# A nanobody against an MTH1187 family thiamine-binding protein

The nanobody covered a broad surface of its target, an MTH1187 family thiamine-binding protein from the TACK group. That surface included a largely nonpolar sheet face, an exposed methionine-bearing loop and a lysine-rich edge beside the C-terminal helix. All structures were predicted, and every effect came from comparing modelled interfaces rather than from measurement.

Target sequence: MTVVADLSIMPVGEGTSLSKYVKRAVEELKRFGLKVDVGAMSTSVEAETTEEIFKAFEKAKEALFEMGAKRVYMVIKIDERRDKPISIESKKSAVLK

Starting nanobody: EVQLVESGGGLVQPGGSLRLSCAASGRIGRILAMGWYRQAPGKGRELVAGIFVAGDITGYADSVKGRFTISRDNAKNTLYLQMNSLRPEDTAVYYCAFHIDLEGEDDLVSTNYWGQGTLVTVSS

Backbone model:
């Protein structure tokens, strides 16, 4: 793949149900059809383009508003490499070396 | 490598309080996010509280709002969970988790780490 991105997302404000919203965001990413790796504090995604990443993350965000969130905070990290192939697995291996 | 060590668990009566700590050690790059999960017997892990370091944004599960407070000490790379007004349903193993930015071999990597857990038992 060319792109690996991480999404950390949660609703903000009093009365916010953290676990239900995060679970829904992960479900939307999986439904979008991209390879996903669900981590404790973020979810990693592989894609061919950053456009696919933005579309998937937009859908995850909108799902949280549909659930009743009034404010959603997102932290997005994107790594696009055209000098070599990358994957969630290759990045995991890079830390172990 | 990064190691996370929880402490502060124990046996407490309903209505009591406990303060959990999670200390990070080892090759700590940039911490991006931190949180507490819990797992009751026979159930999956659930996210209890989290902090996104950018913006210092916190969030809580409905079941703990108003009773639990998540906080951190940047200088010590330590995460805390103050648990007040404890109930029997809060009984679980509590795990901390960190999302950390590291330099790997010919790559930049964001990785999640788990602690080994600390047991909290709320019983009369």

Residues are numbered sequentially along each chain, not by an antibody scheme. At the start, the binder's CDR2 lay on the target's Met10, Tyr73 and Val75, residues from its framework, CDR1 and CDR3 surrounded the target's Ala40 and Met41, and its acidic CDR3 reached the target's Lys77, Arg81, Lys84 and Lys91. Each trial was compared with the template, the best design up to that point. Mutated residues always belong to the binder.

## CDR3 and its neighbors

Trial 1 put threonine in place of Asp106, a CDR3 residue that made salt bridges and backbone hydrogen bonds with the target's Arg81 and Lys84. The mutation was computed to be unfavorable. Thr106 kept no steady contact, probably because a neutral side chain could not hold the loop against this basic patch.

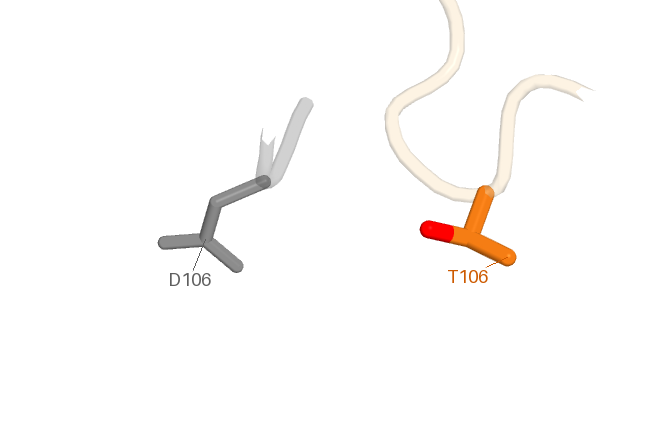
Threonine (orange) in place of Asp106 (gray), with the old binder laid onto the new pose and no target residue (blue in the close-ups) near enough to draw. Here and below, any dashes link polar atoms that lie close in one sampled model; the discussion ignores those that don't recur across predictions.

Trial 2 combined tyrosine in place of Gly59, which grazed the target's Met10 and Leu18 from CDR2, with threonine in place of Ser110, which hydrogen-bonded to the target's Lys77 from CDR3. The pair was computed to be strongly unfavorable. The binder could no longer be placed with confidence. Added bulk may have been responsible, but at which site is unknown.

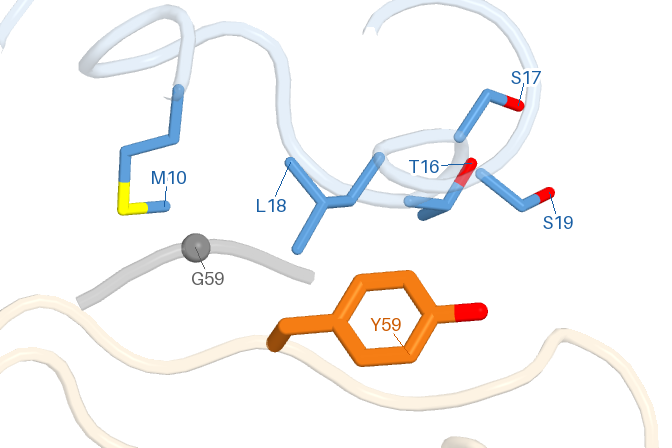
Tyrosine in place of Gly59, with the target's Met10 and Thr16 to Ser19.

In trial 3, glutamate in place of Leu32, a CDR1 residue at the fringe of the target's Lys77, came with isoleucine in place of Leu108, whose backbone hydrogen-bonded to the target's Lys91. This combination was computed to be favorable and became the template. Both contacts stayed much the same, while the binder's Arg27 gained a hydrogen bond to the backbone of the target's Val95, and CDR3 traded several contacts. An acid near a lysine is chemically sensible, but neither mutation could be credited alone.

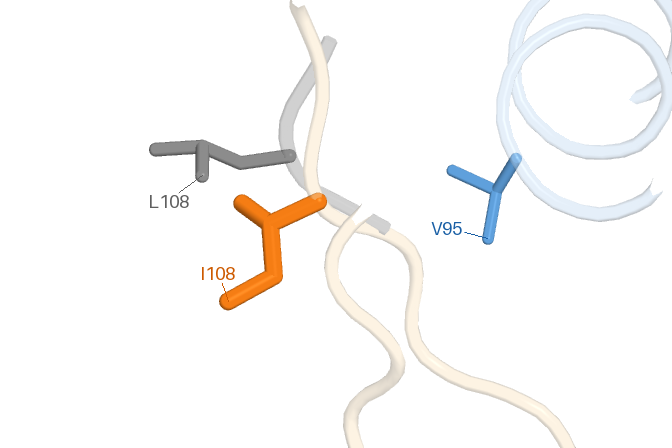
Isoleucine in place of Leu108, with the target's Val95.

## The methionine loop and the sheet face

Trial 4 tested asparagine in place of Ala33, which rested on the target's Met41 from CDR1, and threonine in place of Gly104, which brushed the target's Val95 from CDR3. Together they were computed to be unfavorable. Asn33 added a hydrogen bond to the target's Ser8 and Thr104 remained peripheral, but the binder's Arg27 and Asn112 lost bonds to the target's backbone.

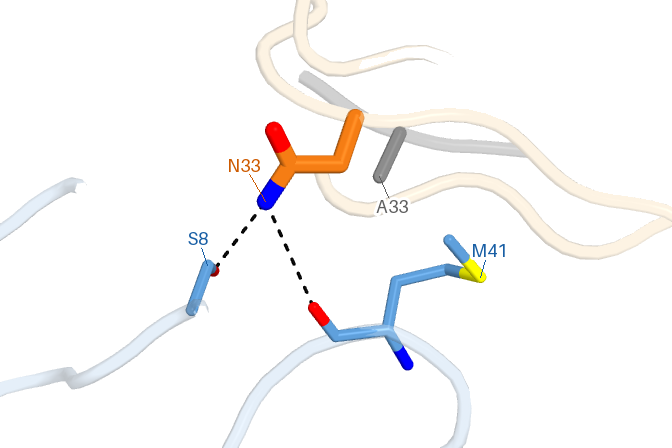
Asparagine in place of Ala33, with the target's Ser8 and Met41.

Asparagine in place of Ala33, beside the target's Met41, returned in trial 5 with valine in place of Ile57, a CDR2 residue lying against the target's Val12 and Tyr73. The result was computed to be unfavorable. Val57 kept those contacts and added the target's Met10. Asn33 bonded to the target's Ser8 and Met41 backbone, yet the bonds lost in trial 4 disappeared again.

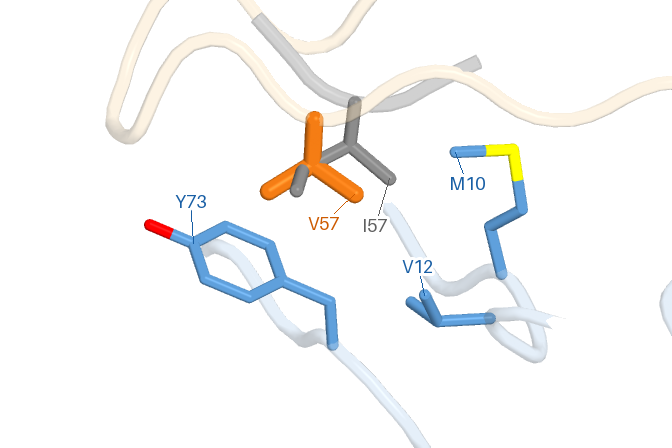
Valine in place of Ile57, with the target's Met10, Val12 and Tyr73.

Trial 6 isolated valine in place of Ile57, next to the target's Val12 and Tyr73. Alone, it was computed to be favorable, and it entered the template. The contacts were unchanged and did not explain the gain. The comparison did implicate Asn33 in trial 5: its new hydrogen bonds may not have repaid the cost of fitting a larger, polar group beside a methionine.

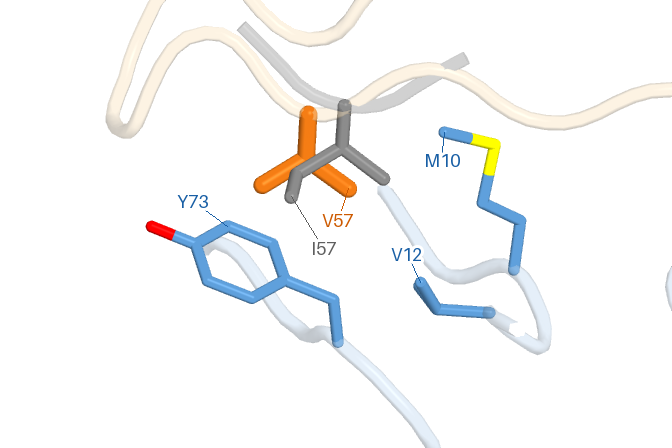
Valine in place of Ile57, with the target's Met10, Val12 and Tyr73.

Trial 7 placed tyrosine in place of Phe52, the CDR2 residue spread across the target's Ser8, Ile9, Met10, Tyr73 and Val75. This was computed to be unfavorable. The ring left the target's Ile9 and Val75 and reached Met41. Its hydroxyl found no hydrogen-bond partner on the target and probably suited this nonpolar patch poorly.

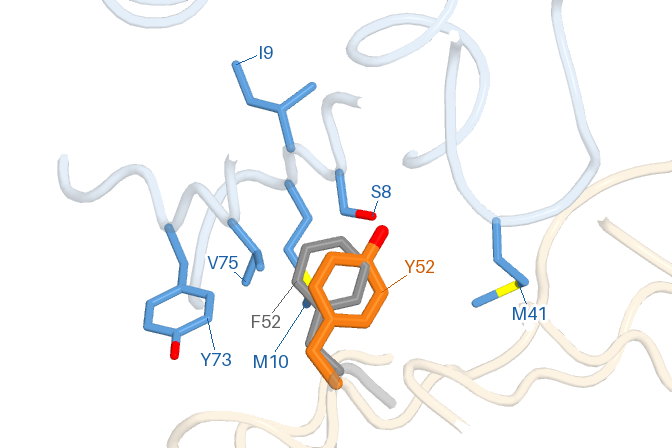
Tyrosine in place of Phe52, with the target's Ser8 to Met10, Met41, Tyr73 and Val75.

## The C-terminal helix

Trial 8 tried isoleucine in place of Val109, which leaned from CDR3 onto the target's Lys91, Lys92 and Val95. The mutation was computed to be about neutral, so valine stayed. Ile109 also reached the target's Leu96, suggesting that there was room for the extra carbon but little reward.

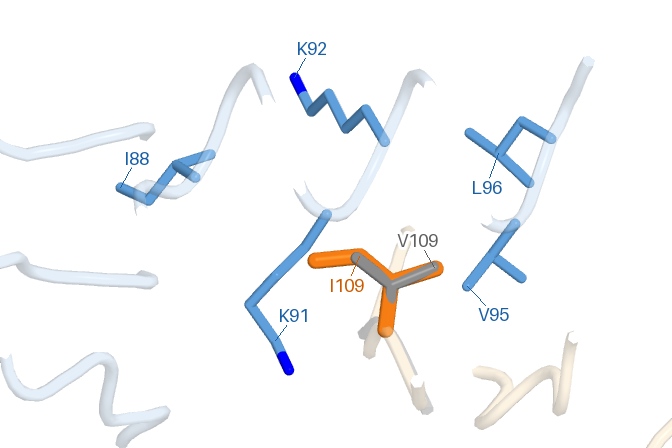
Isoleucine in place of Val109, with the target's Ile88, Lys91, Lys92, Val95 and Leu96.

Trial 9 paired isoleucine in place of Arg27, which bonded to the backbone of the target's Val95, with serine in place of Asp107, which formed a salt bridge with the target's Lys91 near the like-charged Asp79. The pair was computed to be highly unfavorable. Ile27 made no lasting contact, and Ser107 offered the target's Lys91 only a hydrogen bond. Either loss could have loosened the hold on the helix.

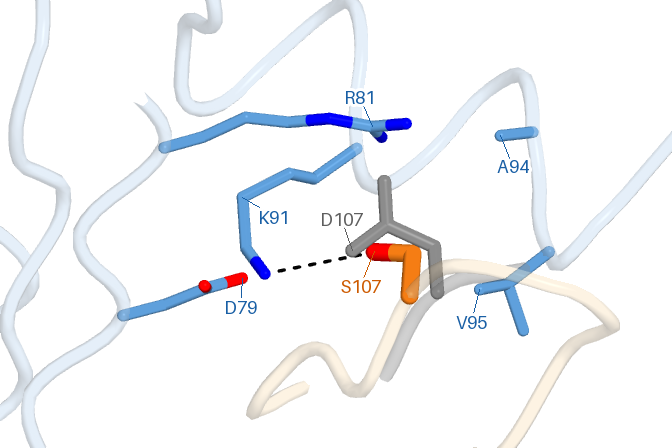
Serine in place of Asp107, with the target's Asp79, Arg81, Lys91, Ala94 and Val95.

## Around the target's Met41 and Tyr73

Trial 10 introduced serine in place of Gly35, a CDR1 residue just touching the target's Met41, and leucine in place of Gly55, a CDR2 residue just touching the target's Tyr73. These were computed to be unfavorable by a wide margin. Leu55 settled on that tyrosine, but the pose shifted: the binder's Ala33 left the target's Met41, and its Tyr37 left the target's Ala40. One or both glycines may have provided necessary clearance.

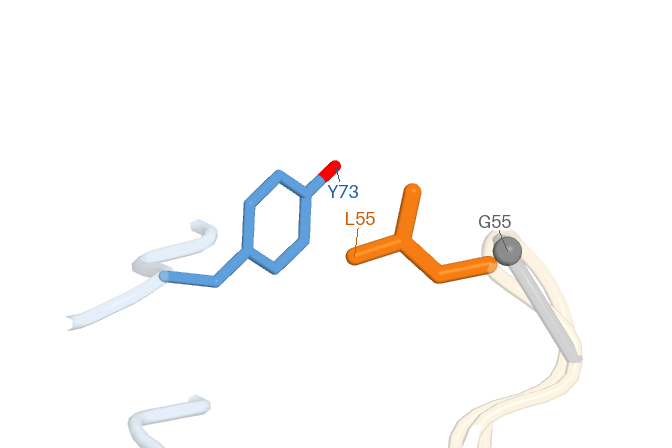
Leucine in place of Gly55, with the target's Tyr73 and the old binder laid onto the new pose.

In trial 11, lysine in place of Gly55, near the target's Tyr73, accompanied methionine in place of Thr58, which skimmed the target's Met10 and Val12. The combined effect was computed to be unfavorable. Neither longer side chain gained a real contact, and the backbone of the binder's Ala54 lost its hydrogen bond to the target's Tyr73. The CDR2 turn may have needed glycine's flexibility, though that position was never tested alone.

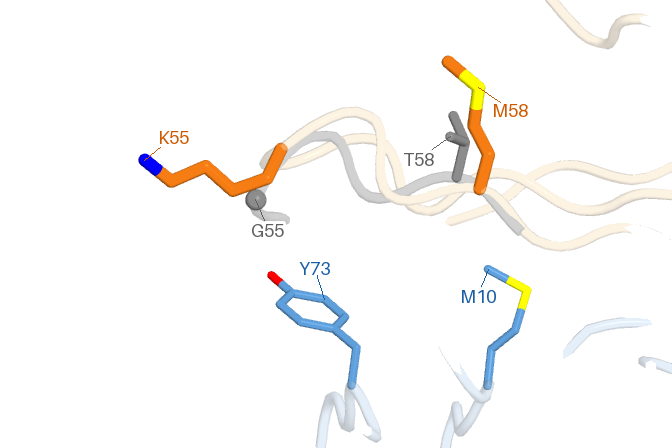
Lysine in place of Gly55 and methionine in place of Thr58, with the target's Met10 and Tyr73.

Trial 12 put valine in place of Ala97, which sat against the target's Met41 at the base of CDR3. This small addition was computed to be strongly unfavorable. Val97 still touched the methionine, but the binder's framework Leu47 lost the target's Leu18 and Ser19. A branched side chain in a snug site probably wedged the surfaces apart.

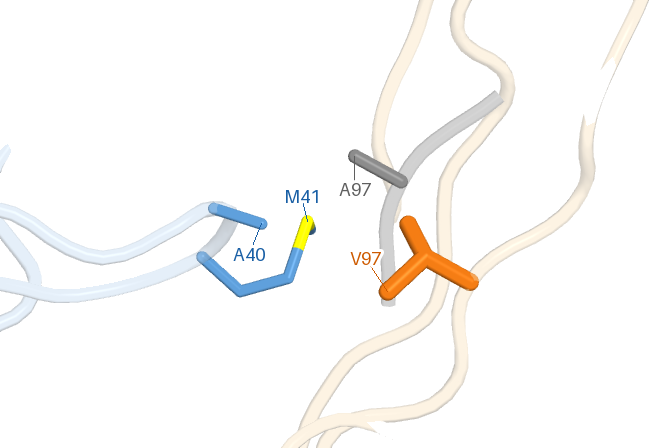
Valine in place of Ala97, with the target's Ala40 and Met41.

Trial 13 examined aspartate in place of Gly50, a CDR2 residue in light contact with the target's Met10, Leu18 and Met41. It was computed to be very unfavorable. Asp50 found no polar partner, and the binder's Ala33 lost the target's Met41. Burying a charge among nonpolar side chains was the likely cost.

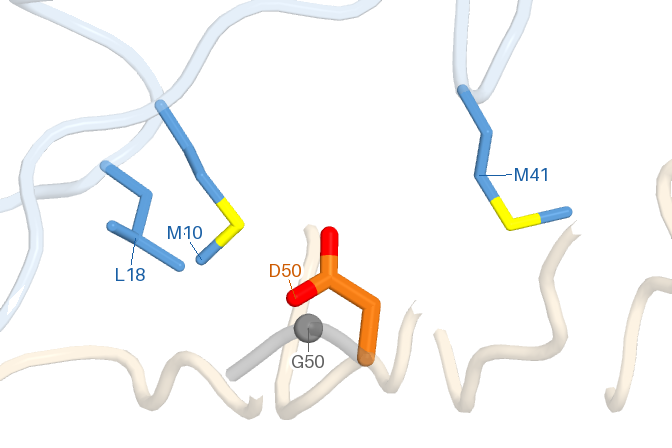
Aspartate in place of Gly50, with the target's Met10, Leu18 and Met41.

## The basic edge

Trial 14 used asparagine in place of Arg27, which bonded to the target's Val95 backbone, and leucine in place of Ile108, whose backbone bonded to the target's Lys91. This pairing was computed to be unfavorable. The restored leucine kept its bond, whereas Asn27 made no steady contact. As in trial 9, a shorter residue at 27 apparently could not reach the helix, although the reversion may also have contributed.

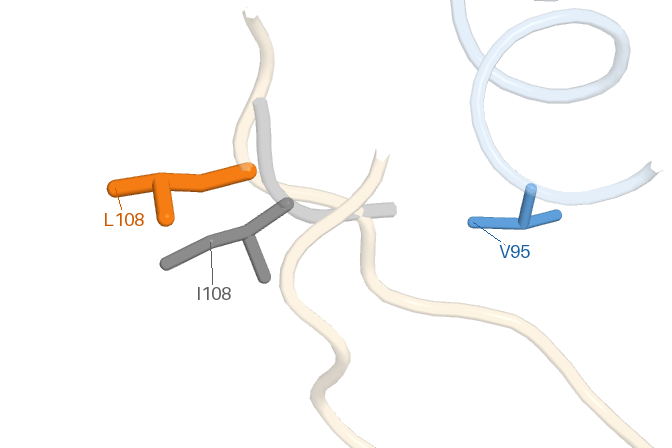
Leucine in place of Ile108, with the target's Val95.

Trial 15 put glutamate in place of Asp107, the salt-bridge partner of the target's Lys91. The mutation was computed to be favorable and was carried forward. Glu107 kept that bridge, added one to the target's Arg81 and lay against the target's Ala94. Its extra methylene probably let it span both positive charges, although the target's Asp79 remained close.

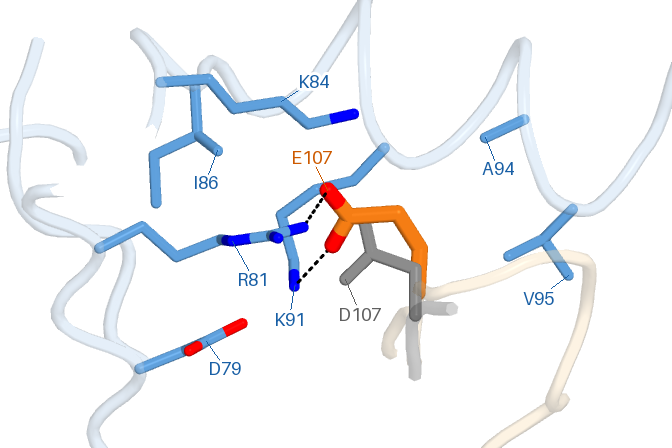
Glutamate in place of Asp107, with the target's Asp79, Arg81, Lys84, Lys91 and Ala94.

## The center of the interface

Trial 16 joined threonine in place of Gly35, at the edge of the target's Met41, with methionine in place of Phe52, which covered the target's sheet face. The two were computed to be strongly unfavorable. Met52 kept the ring's contacts and added the target's Met41. Thr35 pressed on the target's Ala40 and Met41, while the binder's Ala33 lost its hold on that methionine.

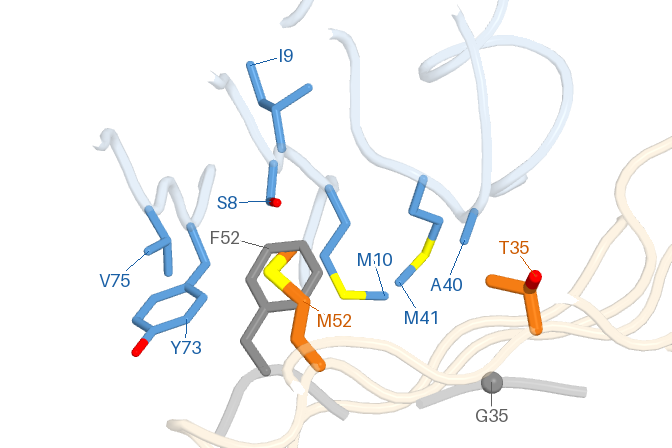
Methionine in place of Phe52 and threonine in place of Gly35, with the target's Ser8, Met10, Ala40, Met41, Tyr73 and Val75.

Trial 17 tested only methionine in place of Phe52, over the target's Ser8, Ile9, Met10, Tyr73 and Val75. It was computed to be roughly neutral, and the template was unchanged. Methionine touched the same residues, so an aromatic ring seemed dispensable. This pointed to Thr35 in trial 16, and suggested that position 35 had no room for a side chain, consistent with trial 10.

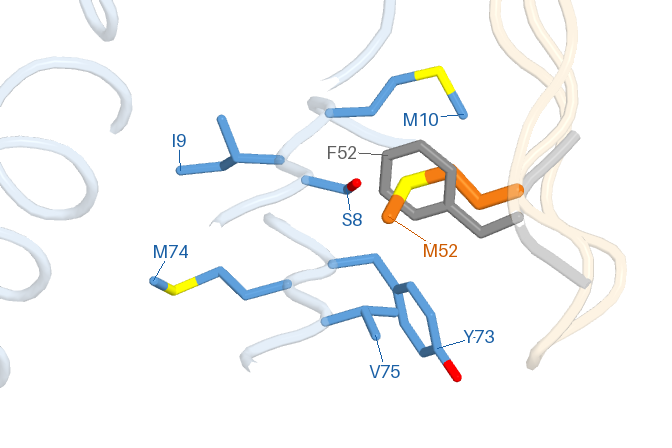
Methionine in place of Phe52, with the target's Ser8 to Met10 and Tyr73 to Val75.

Trial 18 brought phenylalanine in place of Gly50, then grazing the target's Met10 and Met41, and lysine in place of Leu102, which brushed the target's Val95 and Leu96 from CDR3. The outcome was computed to be unfavorable. Lys102 stayed peripheral. Phe50 lay on the target's Met10 and Leu18, but the binder's Phe52 lost the target's Ile9 and Val75. The new ring may have crowded its neighbor, though the lysine's share was unknown.

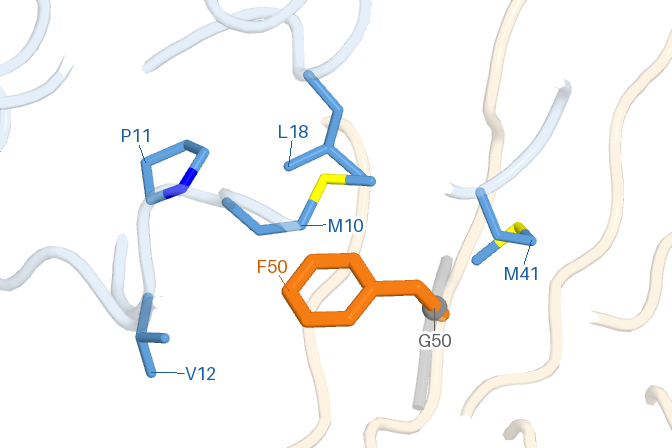
Phenylalanine in place of Gly50, with the target's Met10 to Val12, Leu18 and Met41.

Trial 19 combined methionine in place of Phe52, on the sheet face, with leucine in place of His99, a CDR3 residue that touched the target's Met41 and Ser42 and hydrogen-bonded to its Lys77. The pair was computed to be favorable and became the template. Met52 kept most of the ring's contacts, Leu99 rested on the target's Ser42, and the binder's Glu32 formed a salt bridge with the target's Lys77. Because methionine alone had been neutral, the gain probably came from leucine, by itself or in concert with it. Removing histidine may have freed the lysine for a charged partner.

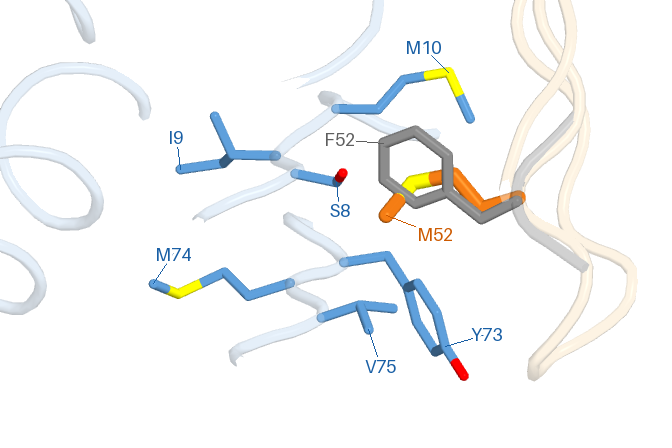
Methionine in place of Phe52, with the target's Ser8 to Met10 and Tyr73 to Val75.

## What the target wants from a binder

The design from trial 19 was the best overall, carrying Glu32, Met52, Val57, Leu99, Glu107 and Ile108. Its interface was confidently predicted and computed to be far more favorable than the starting one.

Final nanobody: EVQLVESGGGLVQPGGSLRLSCAASGRIGRIEAMGWYRQAPGKGRELVAGIMVAGDVTGYADSVKGRFTISRDNAKNTLYLQMNSLRPEDTAVYYCAFLIDLEGEDEIVSTNYWGQGTLVTVSS

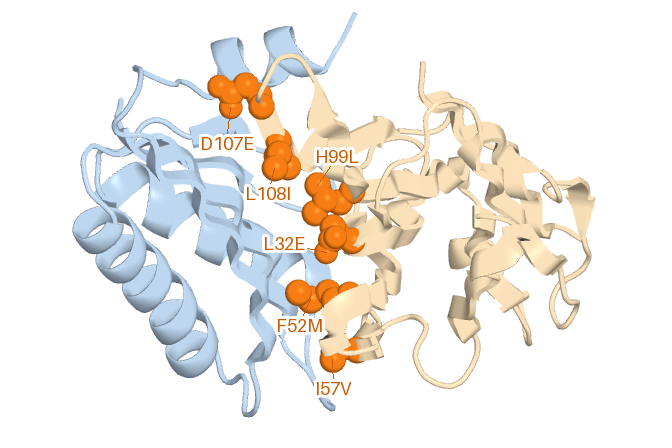
The final complex, with the target pale blue, the binder pale orange and the side chains that differ from the start as orange spheres.

Around the target's Ala40 and Met41, the predictions favored small binder residues: alanine at 33 and 97, and glycine at 35 and 50. These appeared to leave room for the methionine while the binder's Tyr37 and Asn112 bonded to the loop's backbone and Trp114 lay against it. On the sheet face they favored nonpolar side chains, with phenylalanine or methionine at binder position 52, valine at 57 and, alongside Met52, leucine at 99.

Along the basic edge, the predictions favored acids, with the binder's Glu32 and Asp101 meeting the target's Lys77, Asp106 meeting its Arg81, and Glu107 reaching its Arg81, Lys84 and Lys91. Valine or isoleucine suited binder position 109 on the helix. Arg27 and Gly55 seemed worth keeping, though both were only changed in pairs. The predictions argued against bulk or charge beside the target's Met41, a hydroxyl on the binder's ring at 52, and the removal of acids from the CDR3 tip.